The starting design was a 79-residue helical minibinder against a putative pterin-4-alpha-carbinolamine dehydratase. It lay with its first two helices across a mostly helical face of the target, while its N-terminus met the target's C-terminus. Every structure and binding outcome here was predicted from models of the two proteins together, and none was measured.

Target sequence: MSDTLSDEEIDRQLPDGWEQDGEEIVRTFEFDSYLPGVGFASGVAGLAEAAWHHPEITITWGEVEVRLTTHDAGGITEKDIDLAARCNEIYE

Starting binder sequence: RIDPNITPQEIVEKALSLVYDEIMKMDDERGFAIFFTVVMGYAYVKLGYPSEKRIKELYDLAMKRFEEAKAEYKKETGQ

The predicted pose of the binder on its target:
């Protein structure tokens, strides 16, 4: 079980485009239309399933918001940071 | 970000690199399902609306690469 990261550790490790929102990290990914966003969200779900660490994913027209936290730890852990980076890898 | 010059090989290899450690330890059916889900997610980001031909190319290549990776993994781990 990973320990939660301090705000200073999060600032240092947070991947590009992600923000801290309380005890969660979040990024909104932009698309020109709906279906490619759904495709991306499915890819994120695949990454999450592989890691056995699941985000909240919200799909709207032209935007996919991904939110990560580690419920068992009560905050943000390296699992959140690692998955966030993988999301960036498929979006970049 | 759309990249019209990206190849099916590049898409499949990126997807594999992102989940390799995890899916090599799974049964083949579950591992391939996760792998191909990531392949298609990346394809949507890079191609927008991948054509039928592109999807078939991605599937065929993903199957081949998955089988090669599994064989290599078994050889390396003595499984």
């Amino acid at each position: 079980m990973s320990d939660t990261l301090s705000d200073e550790e999060i600032d240092r490790q947070l991947p590009d485009g992600w923000e801290q929102d309380g005890e969660e990290i979040v990024r909104t990914f932009e698309f020109d239309s709906y279906l490619p966003g759904v495709g991306f969200a499915s890819g994120v779900a695949g990454l999450a399933e592989a890691a056995w660490h699941h985000p909240e994913i919200t799909i709207t027209w032209g935007e996919v918001e991904v939110r990560l936290t580690t419920h068992d730890a009560g905050g943000i852990t390296e699992k959140d940071i690692d998955l966030a980076a993988r999301c960036n890898e498929i979006y970049e | 970000r759309i990249d019209p010059n990206i190849t099916p090989q590049e898409i499949v290899e990126k997807a594999l690199s992102l989940v390799y450690d995890e899916i090599m330890k799974m049964d083949d059916e579950r591992g391939f399902a996760i792998f191909f889900t990531v392949v298609m997610g990346y394809a949507y980001v890079k191609l927008g609306y991948p054509s039928e031909k592109r999807i078939k190319e991605l599937y065929d290549l993903a199957m081949k690469r998955f089988e090669e990776a599994k064989a290599e993994y078994k050889k390396e781990t003595g499984q």

The binder's first helix placed Leu18, Val19 and Glu22 against target Leu47, Ala50, Arg86 and Glu89. Its second helix ran along the target from Ala50 to Leu35, and also reached Ile90 and Tyr91. Each step mutated the parent sequence, meaning the best binder up to that point, and was compared with it.

## Step 1: R1M

R1M replaced the binder's N-terminal arginine, which rested against target Tyr91 and Glu92 and hydrogen-bonded to Tyr91, despite the like charge of target Arg27 nearby. The variant was predicted to be far less able to bind. Met1 kept only the backbone hydrogen bond to Tyr91, although binder Val45 gained contact with target Ile90. Arginine's long, polar, positive side chain probably suited the acidic end of the target better than a neutral one.

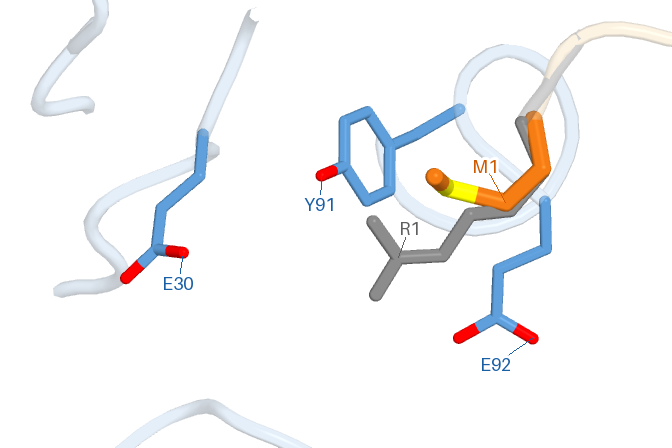
R1M near target Glu30, Tyr91 and Glu92, with the old side chain gray, the new one orange and target residues blue. Only one of the repeated predictions is pictured each time, with dashes for its possible hydrogen bonds; the text follows the consensus of the predictions, so the two can differ.

## Step 2: Y44V and K46G

Both mutations fell in the second helix, where Tyr44 covered target Leu35, Pro36 and Gly39, and Lys46 hydrogen-bonded to the backbone of target Glu92. Their predicted effect was to weaken binding greatly. The binder could not be placed reliably. Valine has less reach than tyrosine, and glycine both lacks a side chain and loosens helices, so either could have contributed.

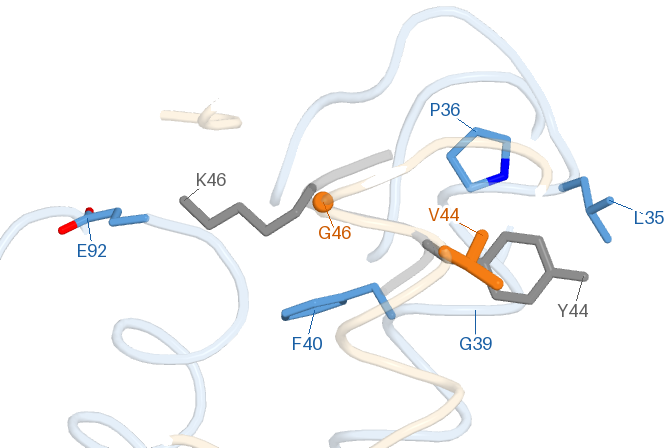
Y44V and K46G with target Leu35, Pro36, Gly39, Phe40 and Glu92.

## Step 3: L18M and V38P

Binder Leu18 touched target Leu47 and Glu89 and made a hydrogen bond involving backbone with Arg86, while binder Val38 sat on target Gly46 and Leu47. Under L18M and V38P, the modelled interface became weaker. Met18 kept leucine's contacts and added target Ile90, but Pro38 lost Gly46. Binder Arg1 also lost some of its hold, and binder Lys14 lost its salt bridge to target Glu89. Proline may have distorted the helix, though its effect was not isolated.

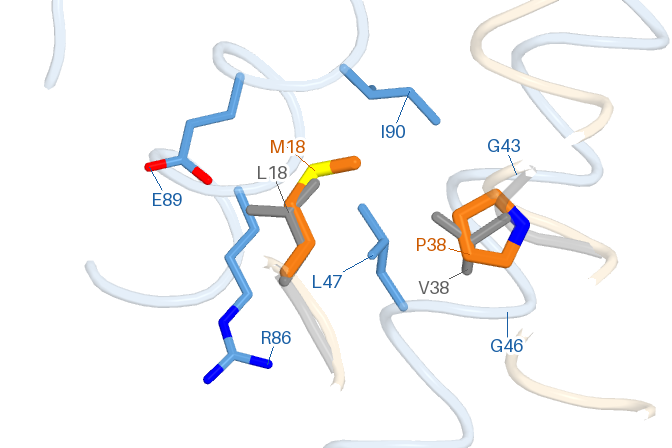
L18M and V38P with target Gly43, Gly46, Leu47, Arg86, Glu89 and Ile90.

## Step 4: R1L and V38I

R1L changed the arginine beside target Tyr91 and Glu92, and V38I enlarged the valine over target Gly46 and Leu47. Relative to the parent sequence, the pair made a much poorer predicted binder. No dependable arrangement of the complex emerged. Losing arginine had been costly alone, and isoleucine may also have crowded the target helix.

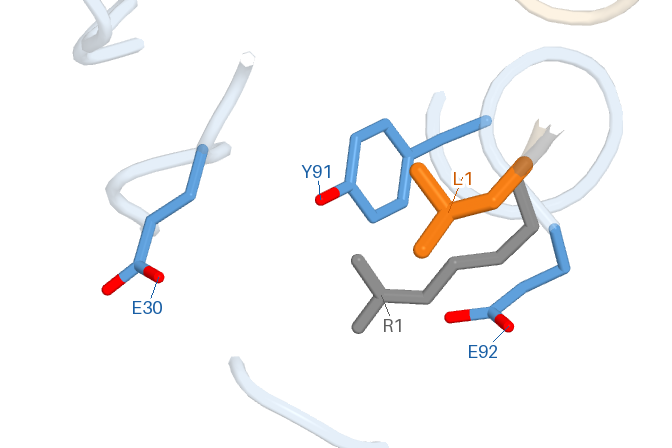
R1L near target Glu30, Tyr91 and Glu92.

## Step 5: L18V and T37I

L18V shortened the leucine that met target Leu47, Arg86 and Glu89, and T37I replaced a threonine lying against target Ser42. According to the prediction, the variant bound worse than the parent sequence. Val18 stayed on Leu47 and Arg86 but no longer reached Glu89, Ile37 still touched Ser42, and binder Arg1 slipped off target Glu92. Reduced reach at 18 or lost polarity at 37 could have been responsible.

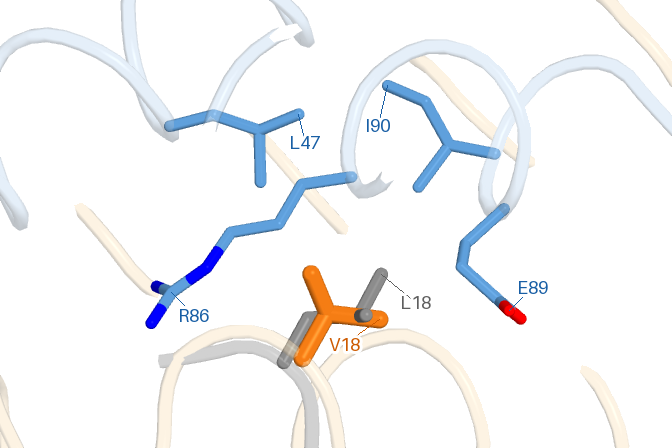
L18V with target Leu47, Arg86, Glu89 and Ile90.

## Step 6: Y42E

Y42E put glutamate in place of the second-helix tyrosine that leaned on target Ile90. In the models, it appeared highly detrimental to binding. The binder's position became uncertain. The mutation probably removed useful aromatic cover from Ile90 while bringing a negative charge close to target Glu89.

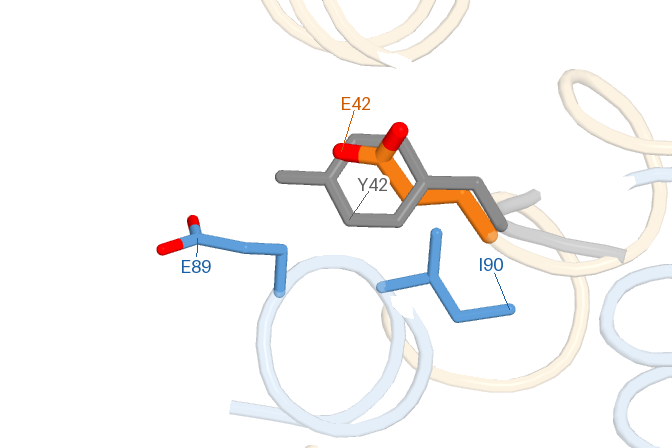
Y42E with target Glu89 and Ile90.

## Step 7: E22D

E22D shortened a first-helix glutamate that touched target Ala50 and formed a salt bridge with target Arg86. The variant was predicted to be better able to bind, and became the parent sequence. Asp22 kept both interactions, and binder Met26 now met Ala50. The shorter acid may have held the salt bridge with less flexibility and let the helix settle closer.

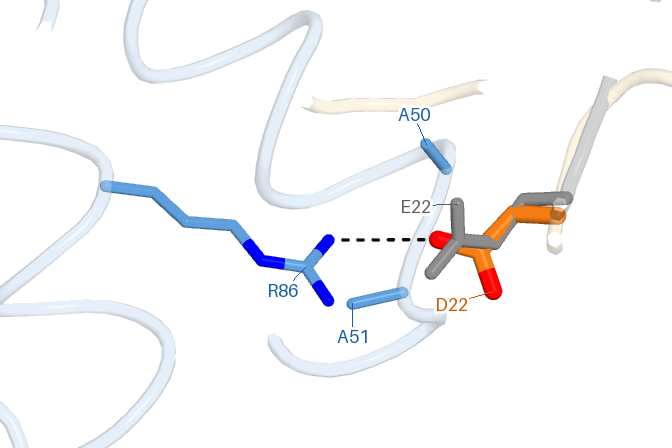
E22D with target Ala50, Ala51 and Arg86.

## Step 8: R1L and G41Q

In this parent sequence, Arg1 had a backbone hydrogen bond to target Tyr91 and a salt bridge to Glu92, while binder Gly41 grazed target Gly39, Phe40, Ser42 and Gly43. R1L with G41Q was computed to weaken binding sharply. The model gave no trustworthy placement. Besides the loss of arginine, glutamine may have been too bulky where the helices passed so closely.

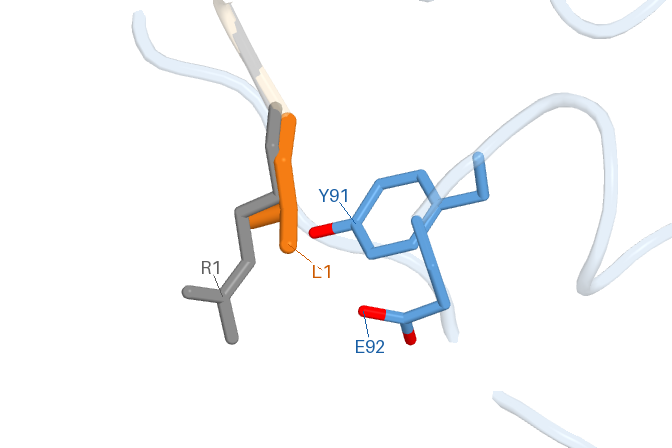
R1L near target Tyr91 and Glu92, with the variant laid onto the earlier design's pose.

## Step 9: I2Y and R30K

Binder Ile2 had no consistent target contact, whereas binder Arg30, in the second helix, formed a salt bridge with target Glu49. Under I2Y and R30K, the predicted interface became stronger, and both were carried forward. Tyr2 made no lasting contact, and Lys30 only brushed Glu49. The contacts did not explain the gain, but suggested that this salt bridge was dispensable.

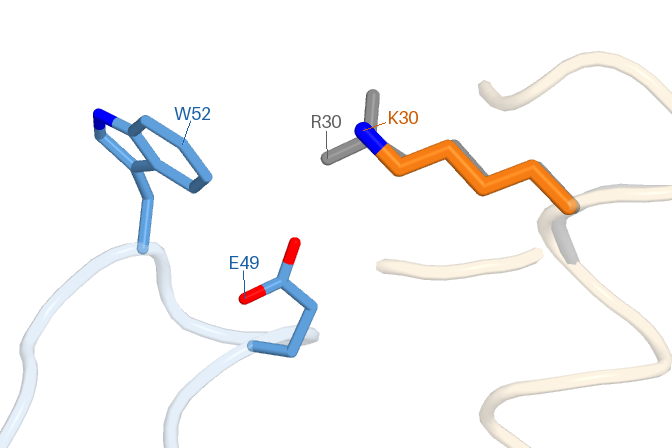
R30K with target Glu49 and Trp52.

## Step 10: R1Q and Y49D

R1Q replaced the arginine on target Tyr91 and Glu92. Y49D replaced a loop tyrosine that hydrogen-bonded to target Ser33 and covered Leu35 and Pro36. Together they made a far poorer predicted binder than the parent sequence. Gln1 kept only the backbone bond to Tyr91, and Asp49 scarcely reached Leu35. Binder Thr37 gained target Gly46, which apparently could not offset losses at both sites.

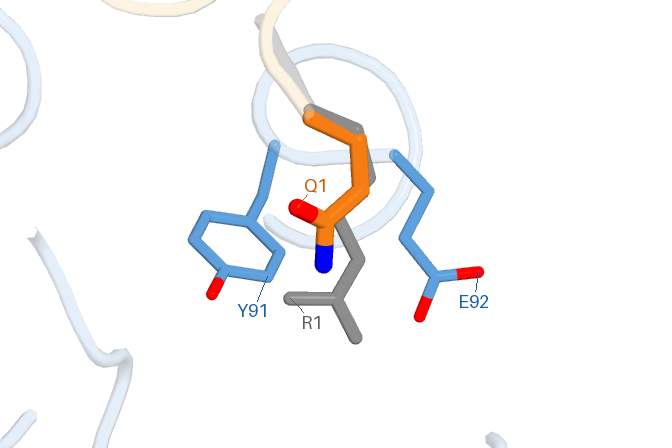
R1Q with target Tyr91 and Glu92.

## Step 11: R1L and Y44R

R1L again replaced the arginine at target Tyr91 and Glu92, now alongside Y44R at the tyrosine over target Leu35, Pro36 and Gly39. By prediction, the variant bound worse than the parent sequence. Leu1 stayed against Tyr91 but lost Glu92 and a hydrogen bond, while Arg44 kept tyrosine's partners. Binder Thr37 and Tyr49 lost their links to target Ser42 and Ser33, respectively. The missing Arg1 was a plausible cause, although Y44R could have contributed.

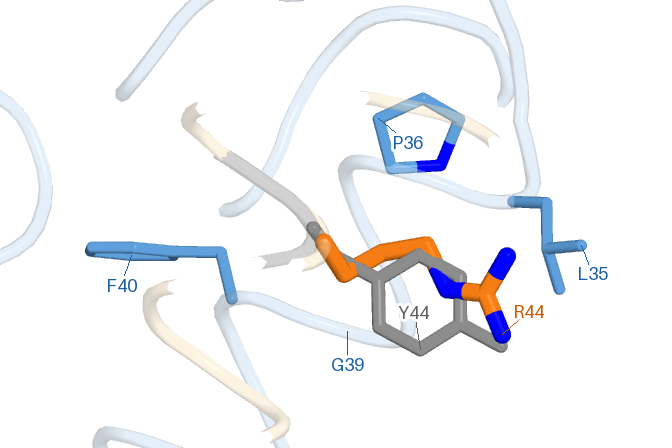
Y44R with target Leu35, Pro36, Gly39 and Phe40.

## Step 12: D22E and T37I

D22E restored glutamate where aspartate met target Ala50 and Arg86, and T37I replaced the threonine on target Ser42. The combination appeared very detrimental to predicted binding. Both new residues kept those contacts. Binder Val19 gained target Leu47, and binder Tyr49 lost its hydrogen bond to target Ser33. The result agreed with the earlier preference for aspartate, but the contacts hardly accounted for its size.

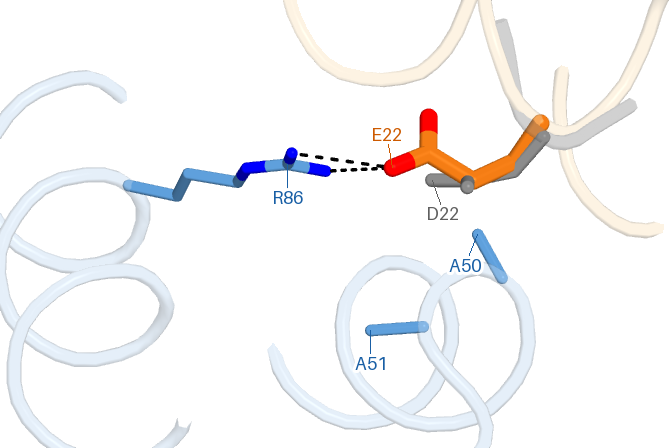
D22E with target Ala50, Ala51 and Arg86.

## Step 13: F35L

F35L changed a second-helix phenylalanine that had no regular contact with the target. The variant was expected to be better able to bind, and became the parent sequence. Leu35 of the binder also stayed clear of the target, and binder Ile34 lost contact with target Gly46. The interface offered no explanation, though packing within the binder may have improved.

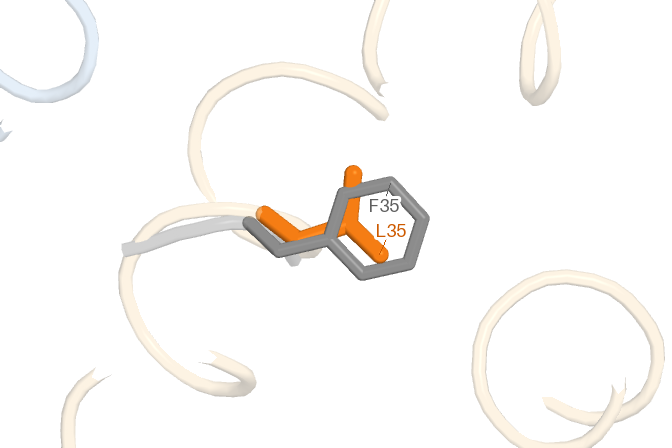
F35L, with no target residue close enough to be drawn.

## Step 14: D22E and I34A

D22E lengthened the acid paired with target Arg86, and I34A trimmed the isoleucine lying on target Glu49 and Ala50. Their computed effect was a large weakening of binding. No reliable complex was obtained. Both original residues touched Ala50, so the pair may have disturbed that patch from two sides.

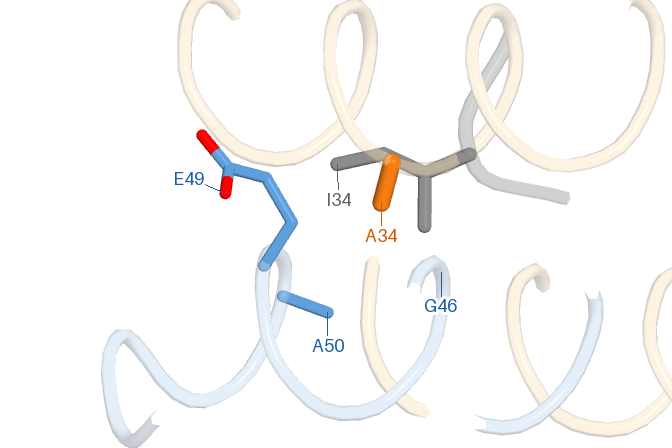
I34A with target Gly46, Glu49 and Ala50.

## Step 15: K25P and M63R

Neither binder Lys25, in the loop after the first helix, nor Met63, in the third helix, consistently touched the target. Under K25P and M63R, the modelled interface became stronger, and both were kept. The new residues also stayed off the target, so any benefit was probably indirect. Proline can stiffen a loop and arginine suits an exposed helix, but neither was tried alone.

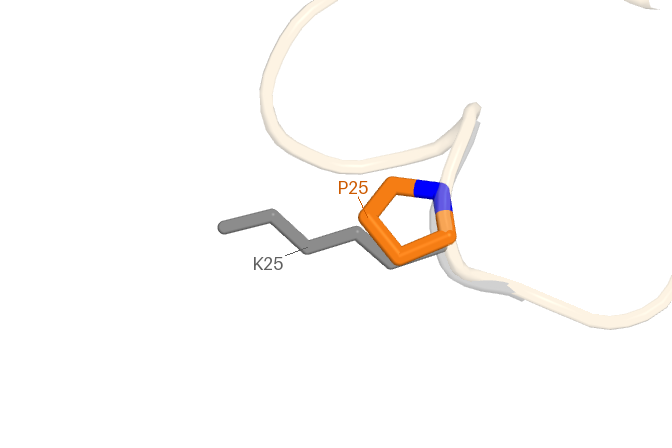
K25P, with no target residue close enough to be drawn.

## Step 16: M26I and Y44H

Binder Met26 by now only skimmed target Glu49 and Ala50, while binder Tyr44 covered target Leu35, Pro36 and Gly39. M26I with Y44H gave a predicted binder roughly equivalent to the parent sequence, which was retained. Ile26 made no persistent contact, His44 kept Pro36 and Gly39 but lost Leu35, and binder Thr37 left target Ser42. The smaller ring apparently preserved enough of tyrosine's packing.

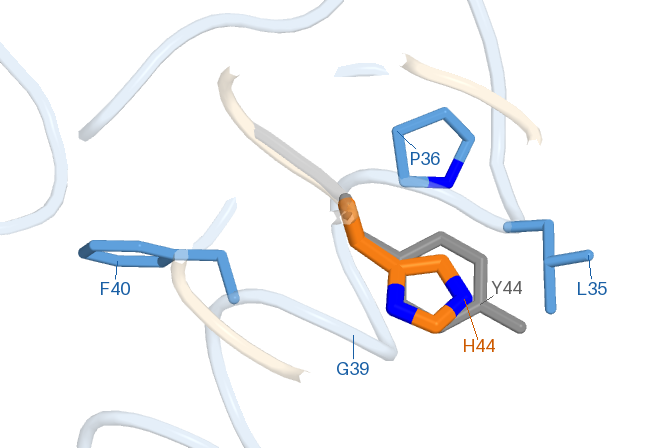
Y44H with target Leu35, Pro36, Gly39 and Phe40.

## Step 17: K30G and Y44D

K30G removed the lysine that brushed target Glu49, and Y44D replaced the ring over target Leu35, Pro36 and Gly39. According to the prediction, this variant bound worse than the parent sequence. Gly30 lost touch with the target, and Asp44 reached only Gly39. Binder Thr37 shifted from target Ser42 to Gly46, and binder Val45 lost target Phe31. A short acid probably covered the nonpolar patch poorly, and glycine may have loosened the helix.

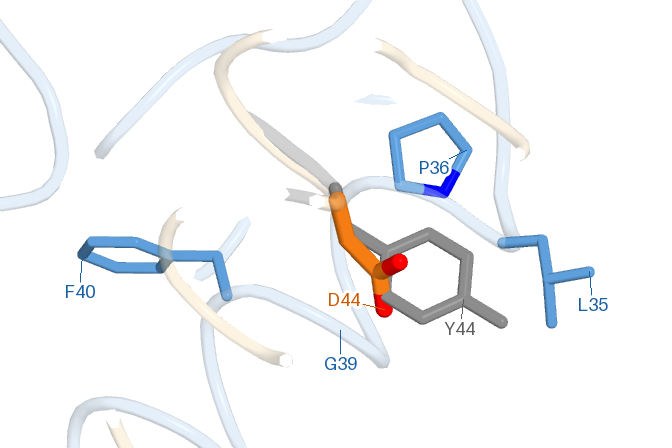
Y44D with target Leu35, Pro36, Gly39 and Phe40.

## Step 18: R1F and V38W

R1F replaced the arginine hydrogen-bonded to target Tyr91 and salt-bridged to Glu92, while V38W replaced the valine on target Gly46 and Leu47. The pair appeared severely detrimental to modelled binding. The binder found no well-defined position. Phenylalanine could not supply arginine's charge, and tryptophan was probably too large for valine's space.

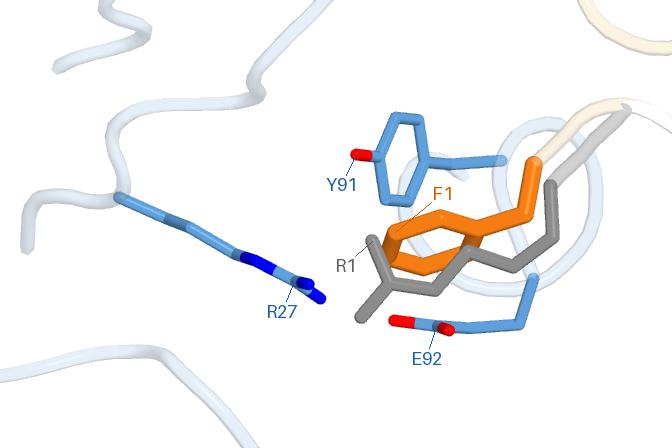
R1F near target Arg27, Tyr91 and Glu92, with the variant laid onto the earlier design's pose.

## Step 19: T37R

T37R lengthened the second-helix residue resting on target Ser42. The variant was predicted to be about as able to bind as the parent sequence, and was not adopted. Arg37 hydrogen-bonded to Ser42 and also reached target Gly46, as did binder Ile34. The cost of ordering a flexible side chain may have cancelled the added contacts.

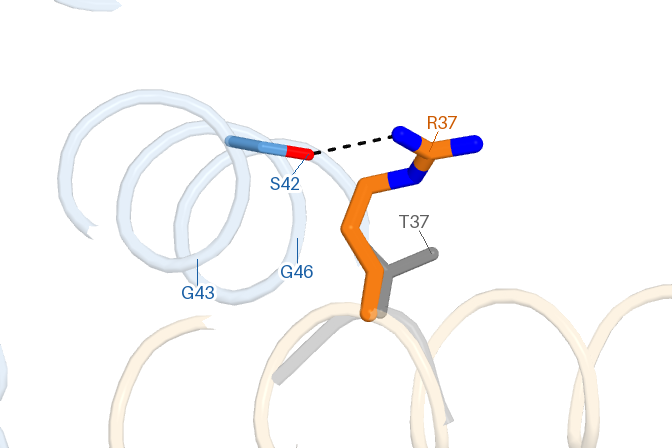
T37R with target Ser42, Gly43 and Gly46.

## The final design and the target's preferences

The best design came from step 15 and carried I2Y, E22D, K25P, R30K, F35L and M63R. It was predicted to bind far better than the start, with a confidently modelled interface.

Final binder sequence: RYDPNITPQEIVEKALSLVYDDIMPMDDEKGFAILFTVVMGYAYVKLGYPSEKRIKELYDLARKRFEEAKAEYKKETGQ

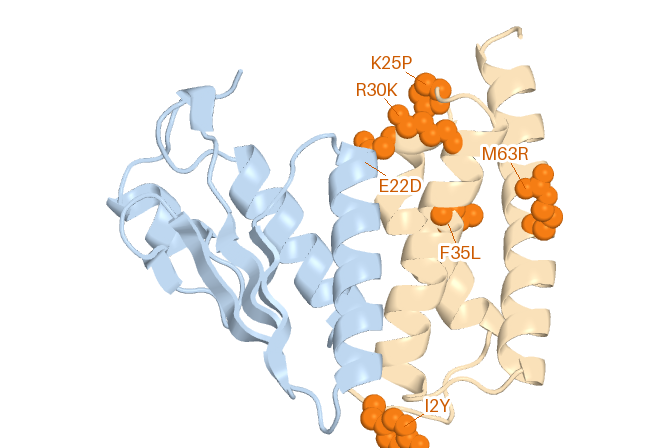
The whole final complex, with the target pale blue, the binder pale orange and side chains that differ from the start as orange spheres.

The predictions favored keeping the original contact surface, since Asp22 was the only retained mutation with firm target contacts. Single mutations gave the clearest guidance for the binder: arginine at 1 for target Tyr91 and Glu92, a short acid at 22 for target Arg86, and tyrosine rather than an acid at 42 for target Ile90. Away from the interface, leucine was preferred to phenylalanine at 35.

Paired mutations suggested, less firmly, nonpolar binder residues of the original size at Leu18, Ile34 and Val38 over target Gly46 to Ala50, and room for little beyond glycine at 41. Around target Leu35 and Pro36, the models favored rings: tyrosine or histidine at binder position 44, and tyrosine at 49. Binder Lys14, Val19, Val45 and Lys46 completed the interface, and position 37 accepted threonine or arginine.

The predictions argued against replacing binder Arg1, putting acids on the target's nonpolar patches, adding bulk at binder positions 38 and 41, or introducing proline or glycine into the second helix.